# Side-chain replacements in a minibinder for integration host factor subunit beta

Our starting design was an 86-residue minibinder, modelled with its helices and a short strand against integration host factor subunit beta from Alphaproteobacteria.

Target sequence: MKKSDILKLLEKRFEYLPKSEVERTVEKILHFFTLKLSQGKRIEIRDFGTFTTKLRNARKGRNPSTGEEIDIKKKVFVHYNPGKNLKKKLNER

Starting binder: GPLSLEDQAFNAIQPFASLVAPAVVRKRRRERGPGTEEEEKEEAEEAIVDAWIFAAPQVEKAIEEGADDDVIVFDSKDSPTLAALQ

Structure prediction before any mutation:
Amino acid sequence: MKKSDILKLLEKRFEYLPKSEVERTVEKILHFFTLKLSQGKRIEIRDFGTFTTKLRNARKGRNPSTGEEIDIKKKVFVHYNPGKNLKKKLNER
Amino acid sequence: GPLSLEDQAFNAIQPFASLVAPAVVRKRRRERGPGTEEEEKEEAEEAIVDAWIFAAPQVEKAIEEGADDDVIVFDSKDSPTLAALQ
């Protein structure tokens, strides 16, 4: 599901609101998640799981096409770990 | 190029929302019996919407209060959909 798909669903849900207001709300949530995760903080959804970041360190590598040594830059990676309660709910009939 | 942190956050929230929707539909089928295809589609879409925006009032409160904790906890009770799964 794309960001535009979410916005369409929300605009349908909140037809009485300007579309810019709906978009602002989604952007606020994304910005908050991005900011806190960039600070190395953990976001927990009680009973449902956690969002964390992982760091991949800078290192030396080689360009496989040319054989030239290259610098591989430090990167941040977002990880969501679902909680056992959510997994249990998915298995209920 | 590599995905921005914002794009990675979006992609991480999406699996969470995708796990909630089937659980909601199954619970409602158990309680009310099967709905029409359209009704169950709307329930799944509503669950995804709620899973995306349940944090909005808590984000606003955290910004106003200047929260700076190392772990940010969102209470699922602010989403009727997530609360119903409890």

The binder's first helix lay against target residues including Phe33, Phe51 and Tyr80. Its second covered Leu9, Ile29 and Phe32, while its strand paired with the target's backbone from Arg42 to Arg46.

The structures and every shift in binding came from computation, and none was checked by experiment. Each variant was compared with the parent sequence, the best design up to that point.

## 1. Q86K

The binder's last residue, Gln86, grazed target Asp47, Phe48 and Lys89. The Q86K variant was predicted to bind worse, so we kept the parent. No reliable pose emerged, leaving the cause open, although repulsion from target Lys89 was one possibility.

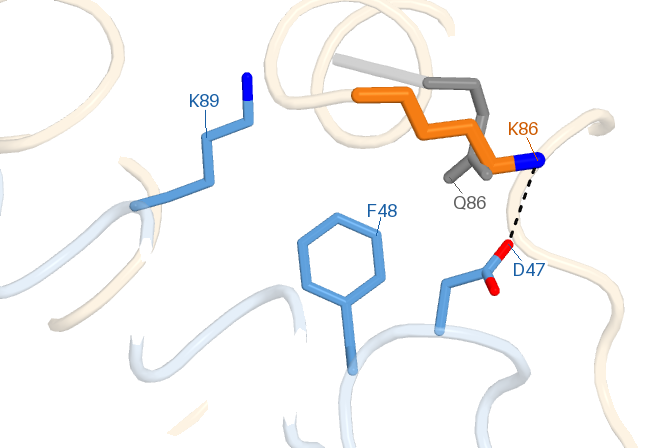
Q86K beside Asp47, Phe48 and Lys89, with the old side chain gray, the new one orange and target residues blue. Only one of the repeated predictions is pictured each time, with dashes for its possible hydrogen bonds; the description keeps to bonds found in a majority of the models.

## 2. A55L

Ala55, in the binder's second helix, had no consistent contact with the target. With A55L, predicted binding improved greatly, and this became the parent sequence. Leucine reached target Ile29, probably filling hydrophobic space that alanine's methyl group had left empty. Binder Ile72 also gained contact with target Ile43, while binder Val49 lost target Leu10.

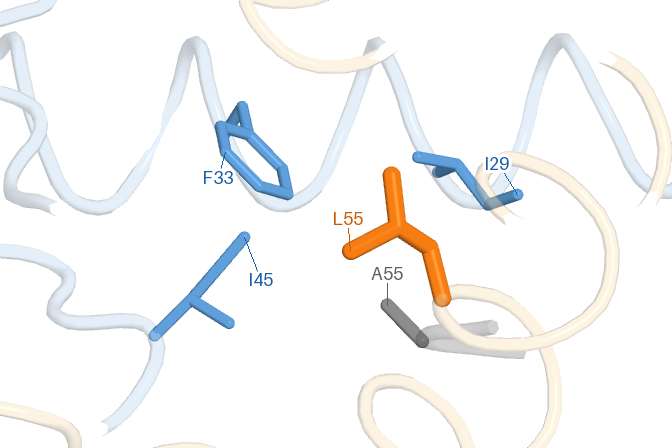
A55L with target Ile29, Phe33 and Ile45.

## 3. P15Q

Pro15, within the binder's first helix, only brushed target Tyr80. With P15Q, the modelled association seemed far stronger, and we carried it forward alongside Leu55. Glutamine also just brushed Tyr80, so its own contacts offered no explanation. Proline lacks the backbone amide hydrogen that helices use, and replacing it may have let this helix settle better. Elsewhere, binder Glu6 gained a hydrogen bond to target His31.

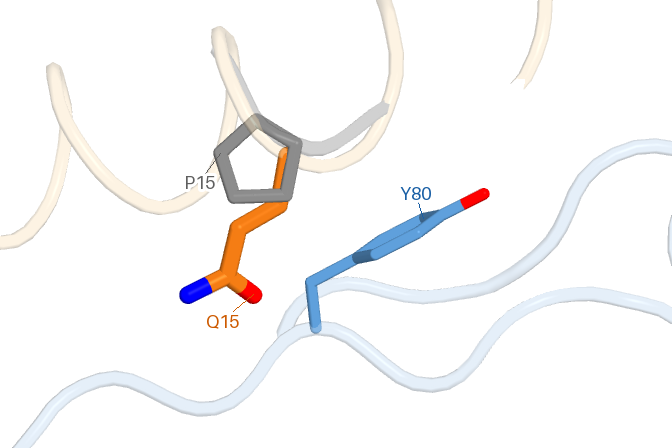
P15Q with target Tyr80.

## 4. L85D

Leu85, in the binder's third helix, rested against target Phe48 and made a backbone hydrogen bond to target Asn85. Introducing L85D sharply lowered the predicted affinity, and leucine stayed. Aspartate lost the Phe48 contact, and its backbone bonded to target Lys89 instead. A short, charged side chain was probably a poor cover for that aromatic ring.

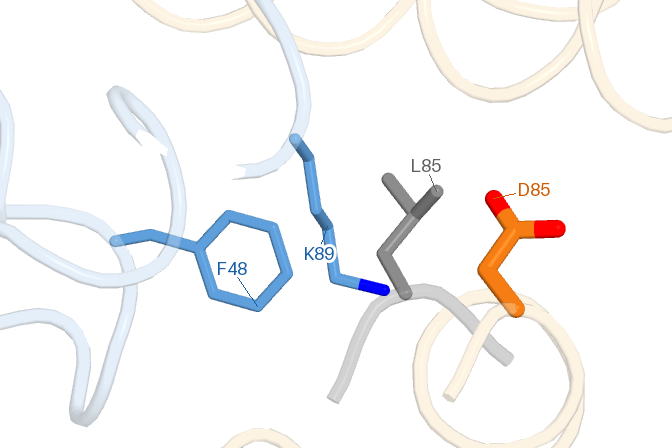
L85D with target Phe48 and Lys89.

## 5. E6D

In the binder's first helix, Glu6 touched target Leu30, hydrogen-bonded to His31 and sat near the like charge of Glu27. The computed verdict on E6D was neutral, leaving the parent unchanged. The shorter aspartate gave up Leu30 and His31 but bonded to target Thr34, perhaps an even trade. The nearby like charge remained.

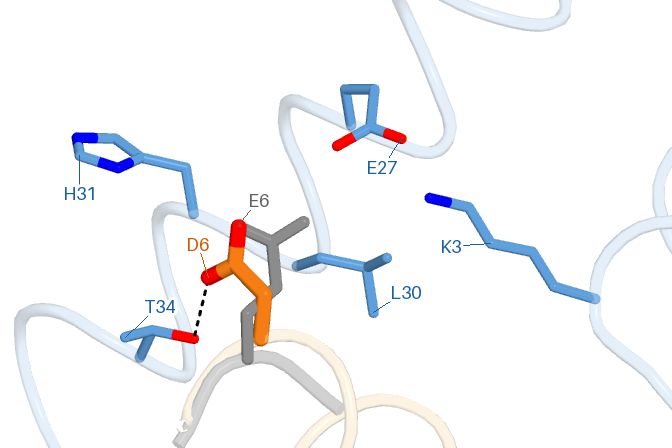
E6D with target Glu27, Leu30, His31 and Thr34.

## 6. L19M

Leu19, further along that helix, nestled against target Pro82, Leu86 and Leu90. The L19M variant was expected to bind about equally, so leucine remained. Methionine met the same residues, suggesting that either hydrophobic side chain suited this patch.

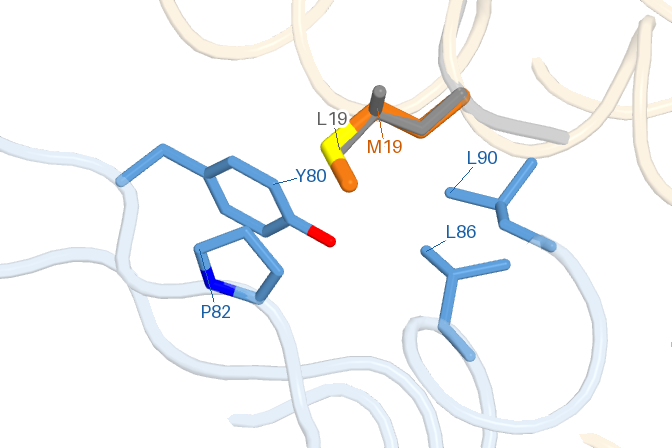
L19M with target Pro82, Leu86 and Leu90.

## 7. I48H

Ile48, in the binder's second helix, leaned on target Met1. For I48H, predicted binding was essentially unchanged, and we retained isoleucine. Histidine kept the contact, perhaps because the end of the target chain could accommodate a more polar neighbour.

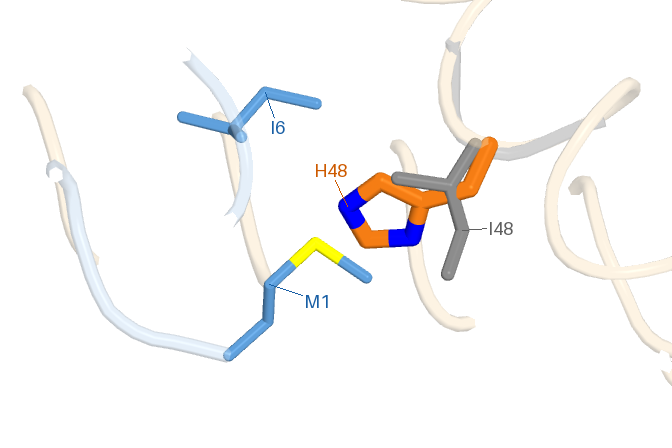
I48H with target Met1 and Ile6.

## 8. A56G

Ala56, also in the second helix, lightly touched target Thr25 and Ile29. With A56G, the modelled association seemed to hold, and the parent stood. Glycine stayed in similarly faint contact, so the methyl group apparently contributed little.

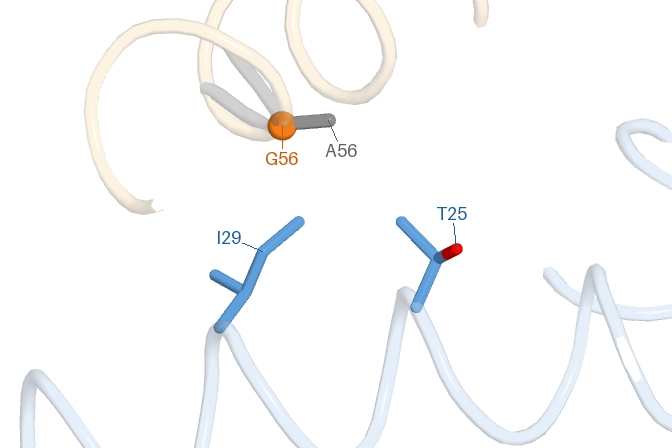
A56G with target Thr25 and Ile29.

## 9. W52V

Trp52 spread from the binder's second helix across target Ile6, Ile29 and Leu30. Introducing W52V reduced the predicted affinity, so we kept tryptophan. Valine only skimmed target Ile6, Leu10 and Ile29. It was still hydrophobic, but probably too small to fill the space the indole ring had occupied.

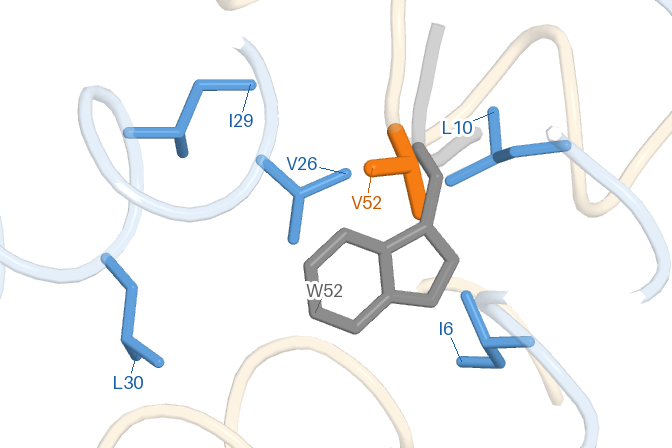
W52V with target Ile6, Leu10, Ile29 and Leu30.

## 10. I63L

Ile63, late in the binder's second helix, lay against target Lys28 and Phe32. I63L came out neutral in the prediction and was not adopted. Leucine preserved both contacts, suggesting that the position of the side chain's branch mattered little.

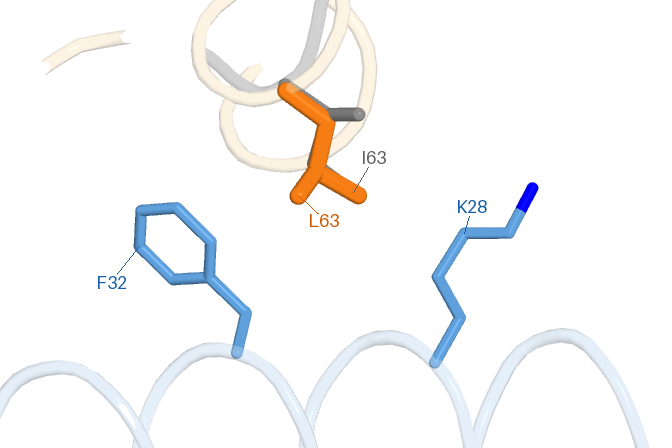
I63L with target Lys28 and Phe32.

## 11. E45R

Glu45, in the same helix, touched target Leu9. The E45R variant was predicted to bind about as well, and glutamate stayed. Arginine also touched Leu9, so the contact probably relied on the side chain's carbon stem, whichever charge it carried.

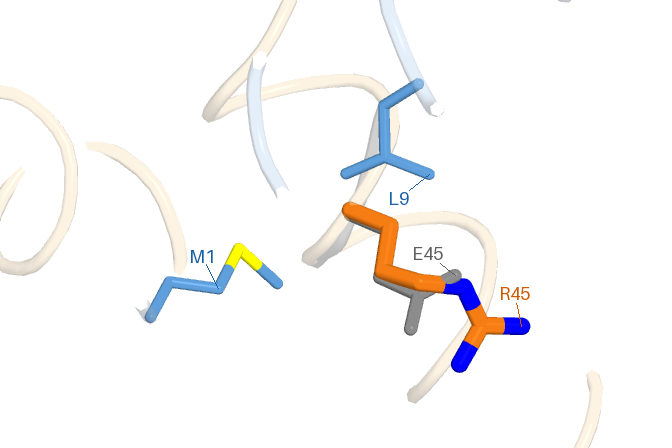
E45R with target Met1 and Leu9.

## 12. Q14M

Gln14, in the binder's first helix, contacted target Ile6. With Q14M, computed binding remained about level, so the parent was retained. Methionine met target Met1 instead, apparently exchanging one modest contact for another.

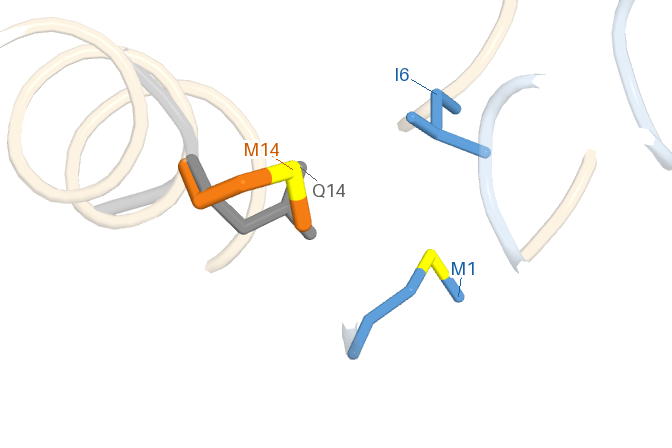
Q14M with target Met1 and Ile6.

## 13. V73K

Val73, on the binder's strand, made glancing contact with target Glu44 and Arg46. With V73K, the predicted association appeared steady, and we kept valine. Lysine merely grazed Glu44 and formed no salt bridge, which may explain why the opposite charge brought no benefit.

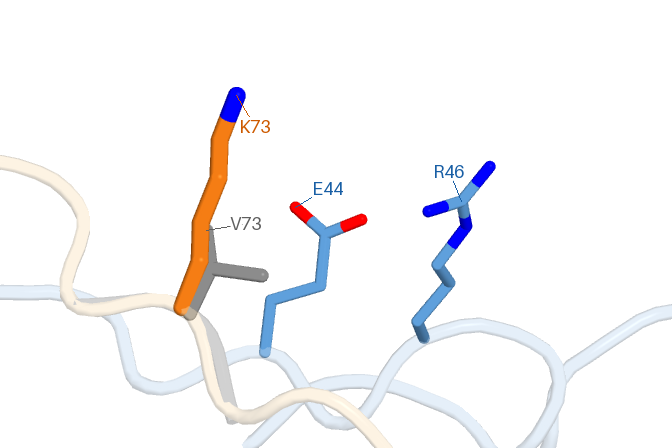
V73K with target Glu44 and Arg46.

## 14. R26N

Arg26, in the binder's first helix, hydrogen-bonded to the backbone of target Leu90. Introducing R26N roughly maintained the predicted affinity, and the parent stayed. Asparagine made the same bond, suggesting that a neutral donor could serve here too.

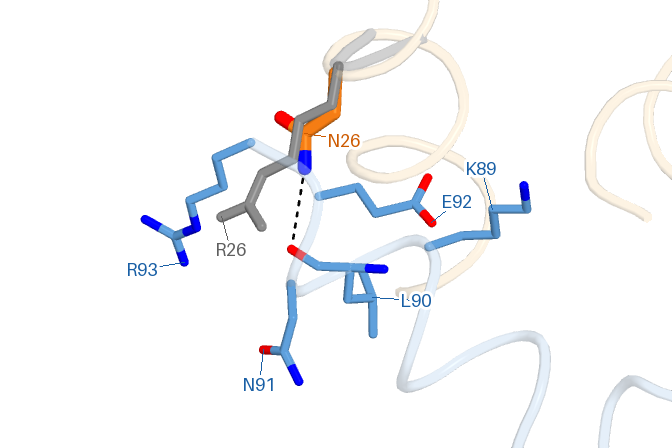
R26N with target residues Lys89 through Arg93.

## 15. V71S

Val71, on the binder's strand, rested against target Arg42. The computed effect of V71S was neutral, so valine remained. Serine hydrogen-bonded to Arg42, and that polar interaction may have offset the lost packing.

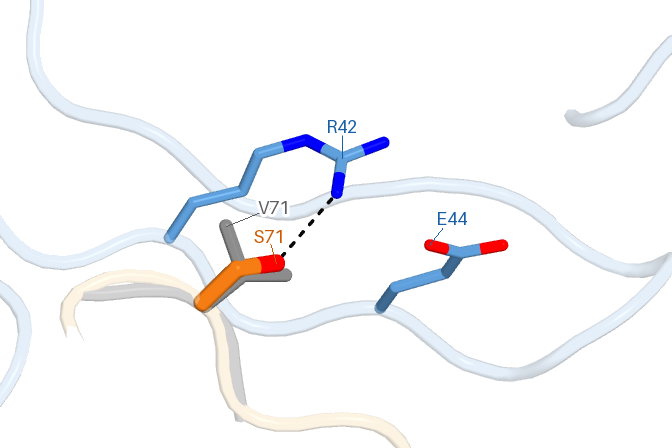
V71S with target Arg42 and Glu44.

## 16. D75L

Asp75, in the loop after the binder's strand, formed a salt bridge with target Arg46. The D75L variant was modelled as binding about equally and was set aside. Leucine lay against the arginine instead. Salt bridges pay a price for displacing water, which may explain why simple packing could substitute.

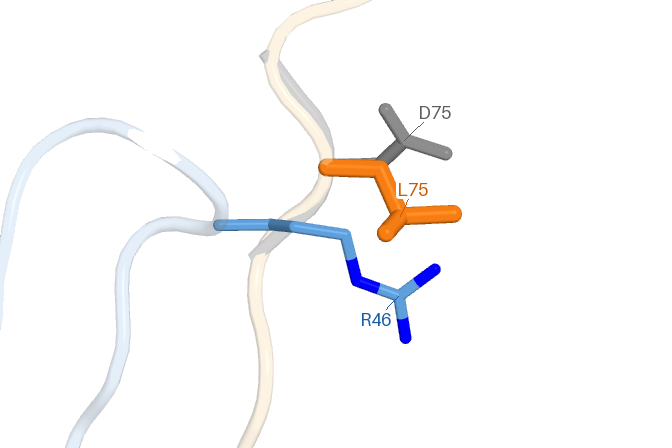
D75L with target Arg46.

## 17. P2D

Pro2, near the binder's amino terminus, scarcely reached target Lys75. For P2D, predicted binding showed no clear change, and we kept proline. Aspartate did contact Lys75 and form a salt bridge, but a charge pair on a presumably mobile terminus may have been worth little.

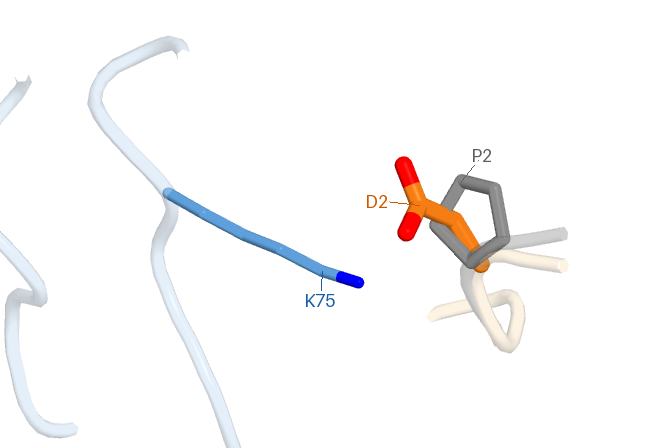
P2D with target Lys75.

## 18. F54Y

Phe54, in the binder's second helix, sat against target Ile45. With F54Y, the modelled association appeared to hold, and the parent stood. Tyrosine kept that contact, so the shared ring probably did the work, with the hydroxyl simply tolerated.

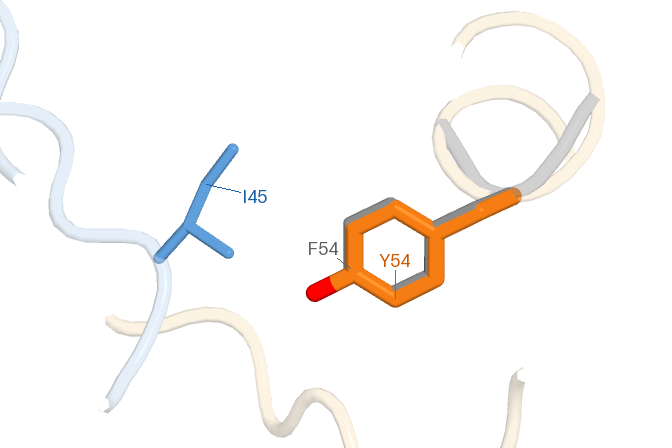
F54Y with target Ile45.

## The best design and what the predictions favor

The best design carried P15Q/A55L. It was predicted to bind far better than the start, with a confidently modelled interface.

Final binder: GPLSLEDQAFNAIQQFASLVAPAVVRKRRRERGPGTEEEEKEEAEEAIVDAWIFLAPQVEKAIEEGADDDVIVFDSKDSPTLAALQ

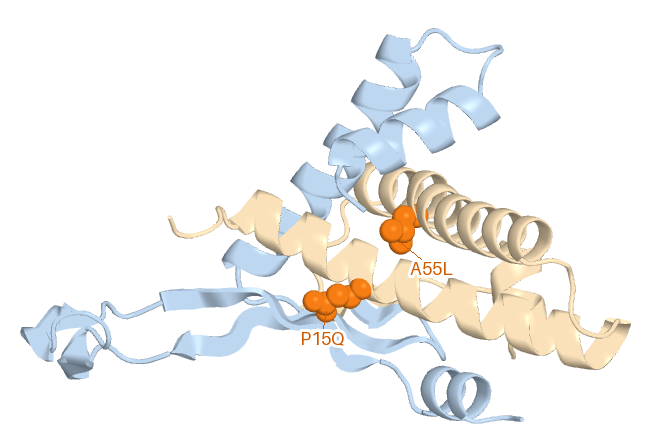
The final complex, with the target pale blue, the binder pale orange and the changed side chains as orange spheres.

The predictions favored substantial hydrophobic side chains against the target's nonpolar surface: binder Leu55 against Ile29 and Phe33, Trp52 across Ile6, Ile29 and Leu30, and Leu85 over Phe48. They also favored glutamine over proline at binder position 15, probably for the helix's sake.

Binder Phe10, Ile13, Phe16 and Phe74 supplied further packing, and the strand paired with the target's backbone, although these features were never varied. Binder positions 19, 54 and 63 accepted similar hydrophobic or aromatic residues, while positions 45, 71 and 75 tolerated quite different chemistry. Neither a new salt bridge at position 2 nor a hydrogen bond at position 71 improved predicted binding.

For this target, the predictions favored filling hydrophobic gaps and keeping them covered, while avoiding a small side chain at binder position 52, aspartate at 85, proline at 15 and, for less certain reasons, lysine at 86.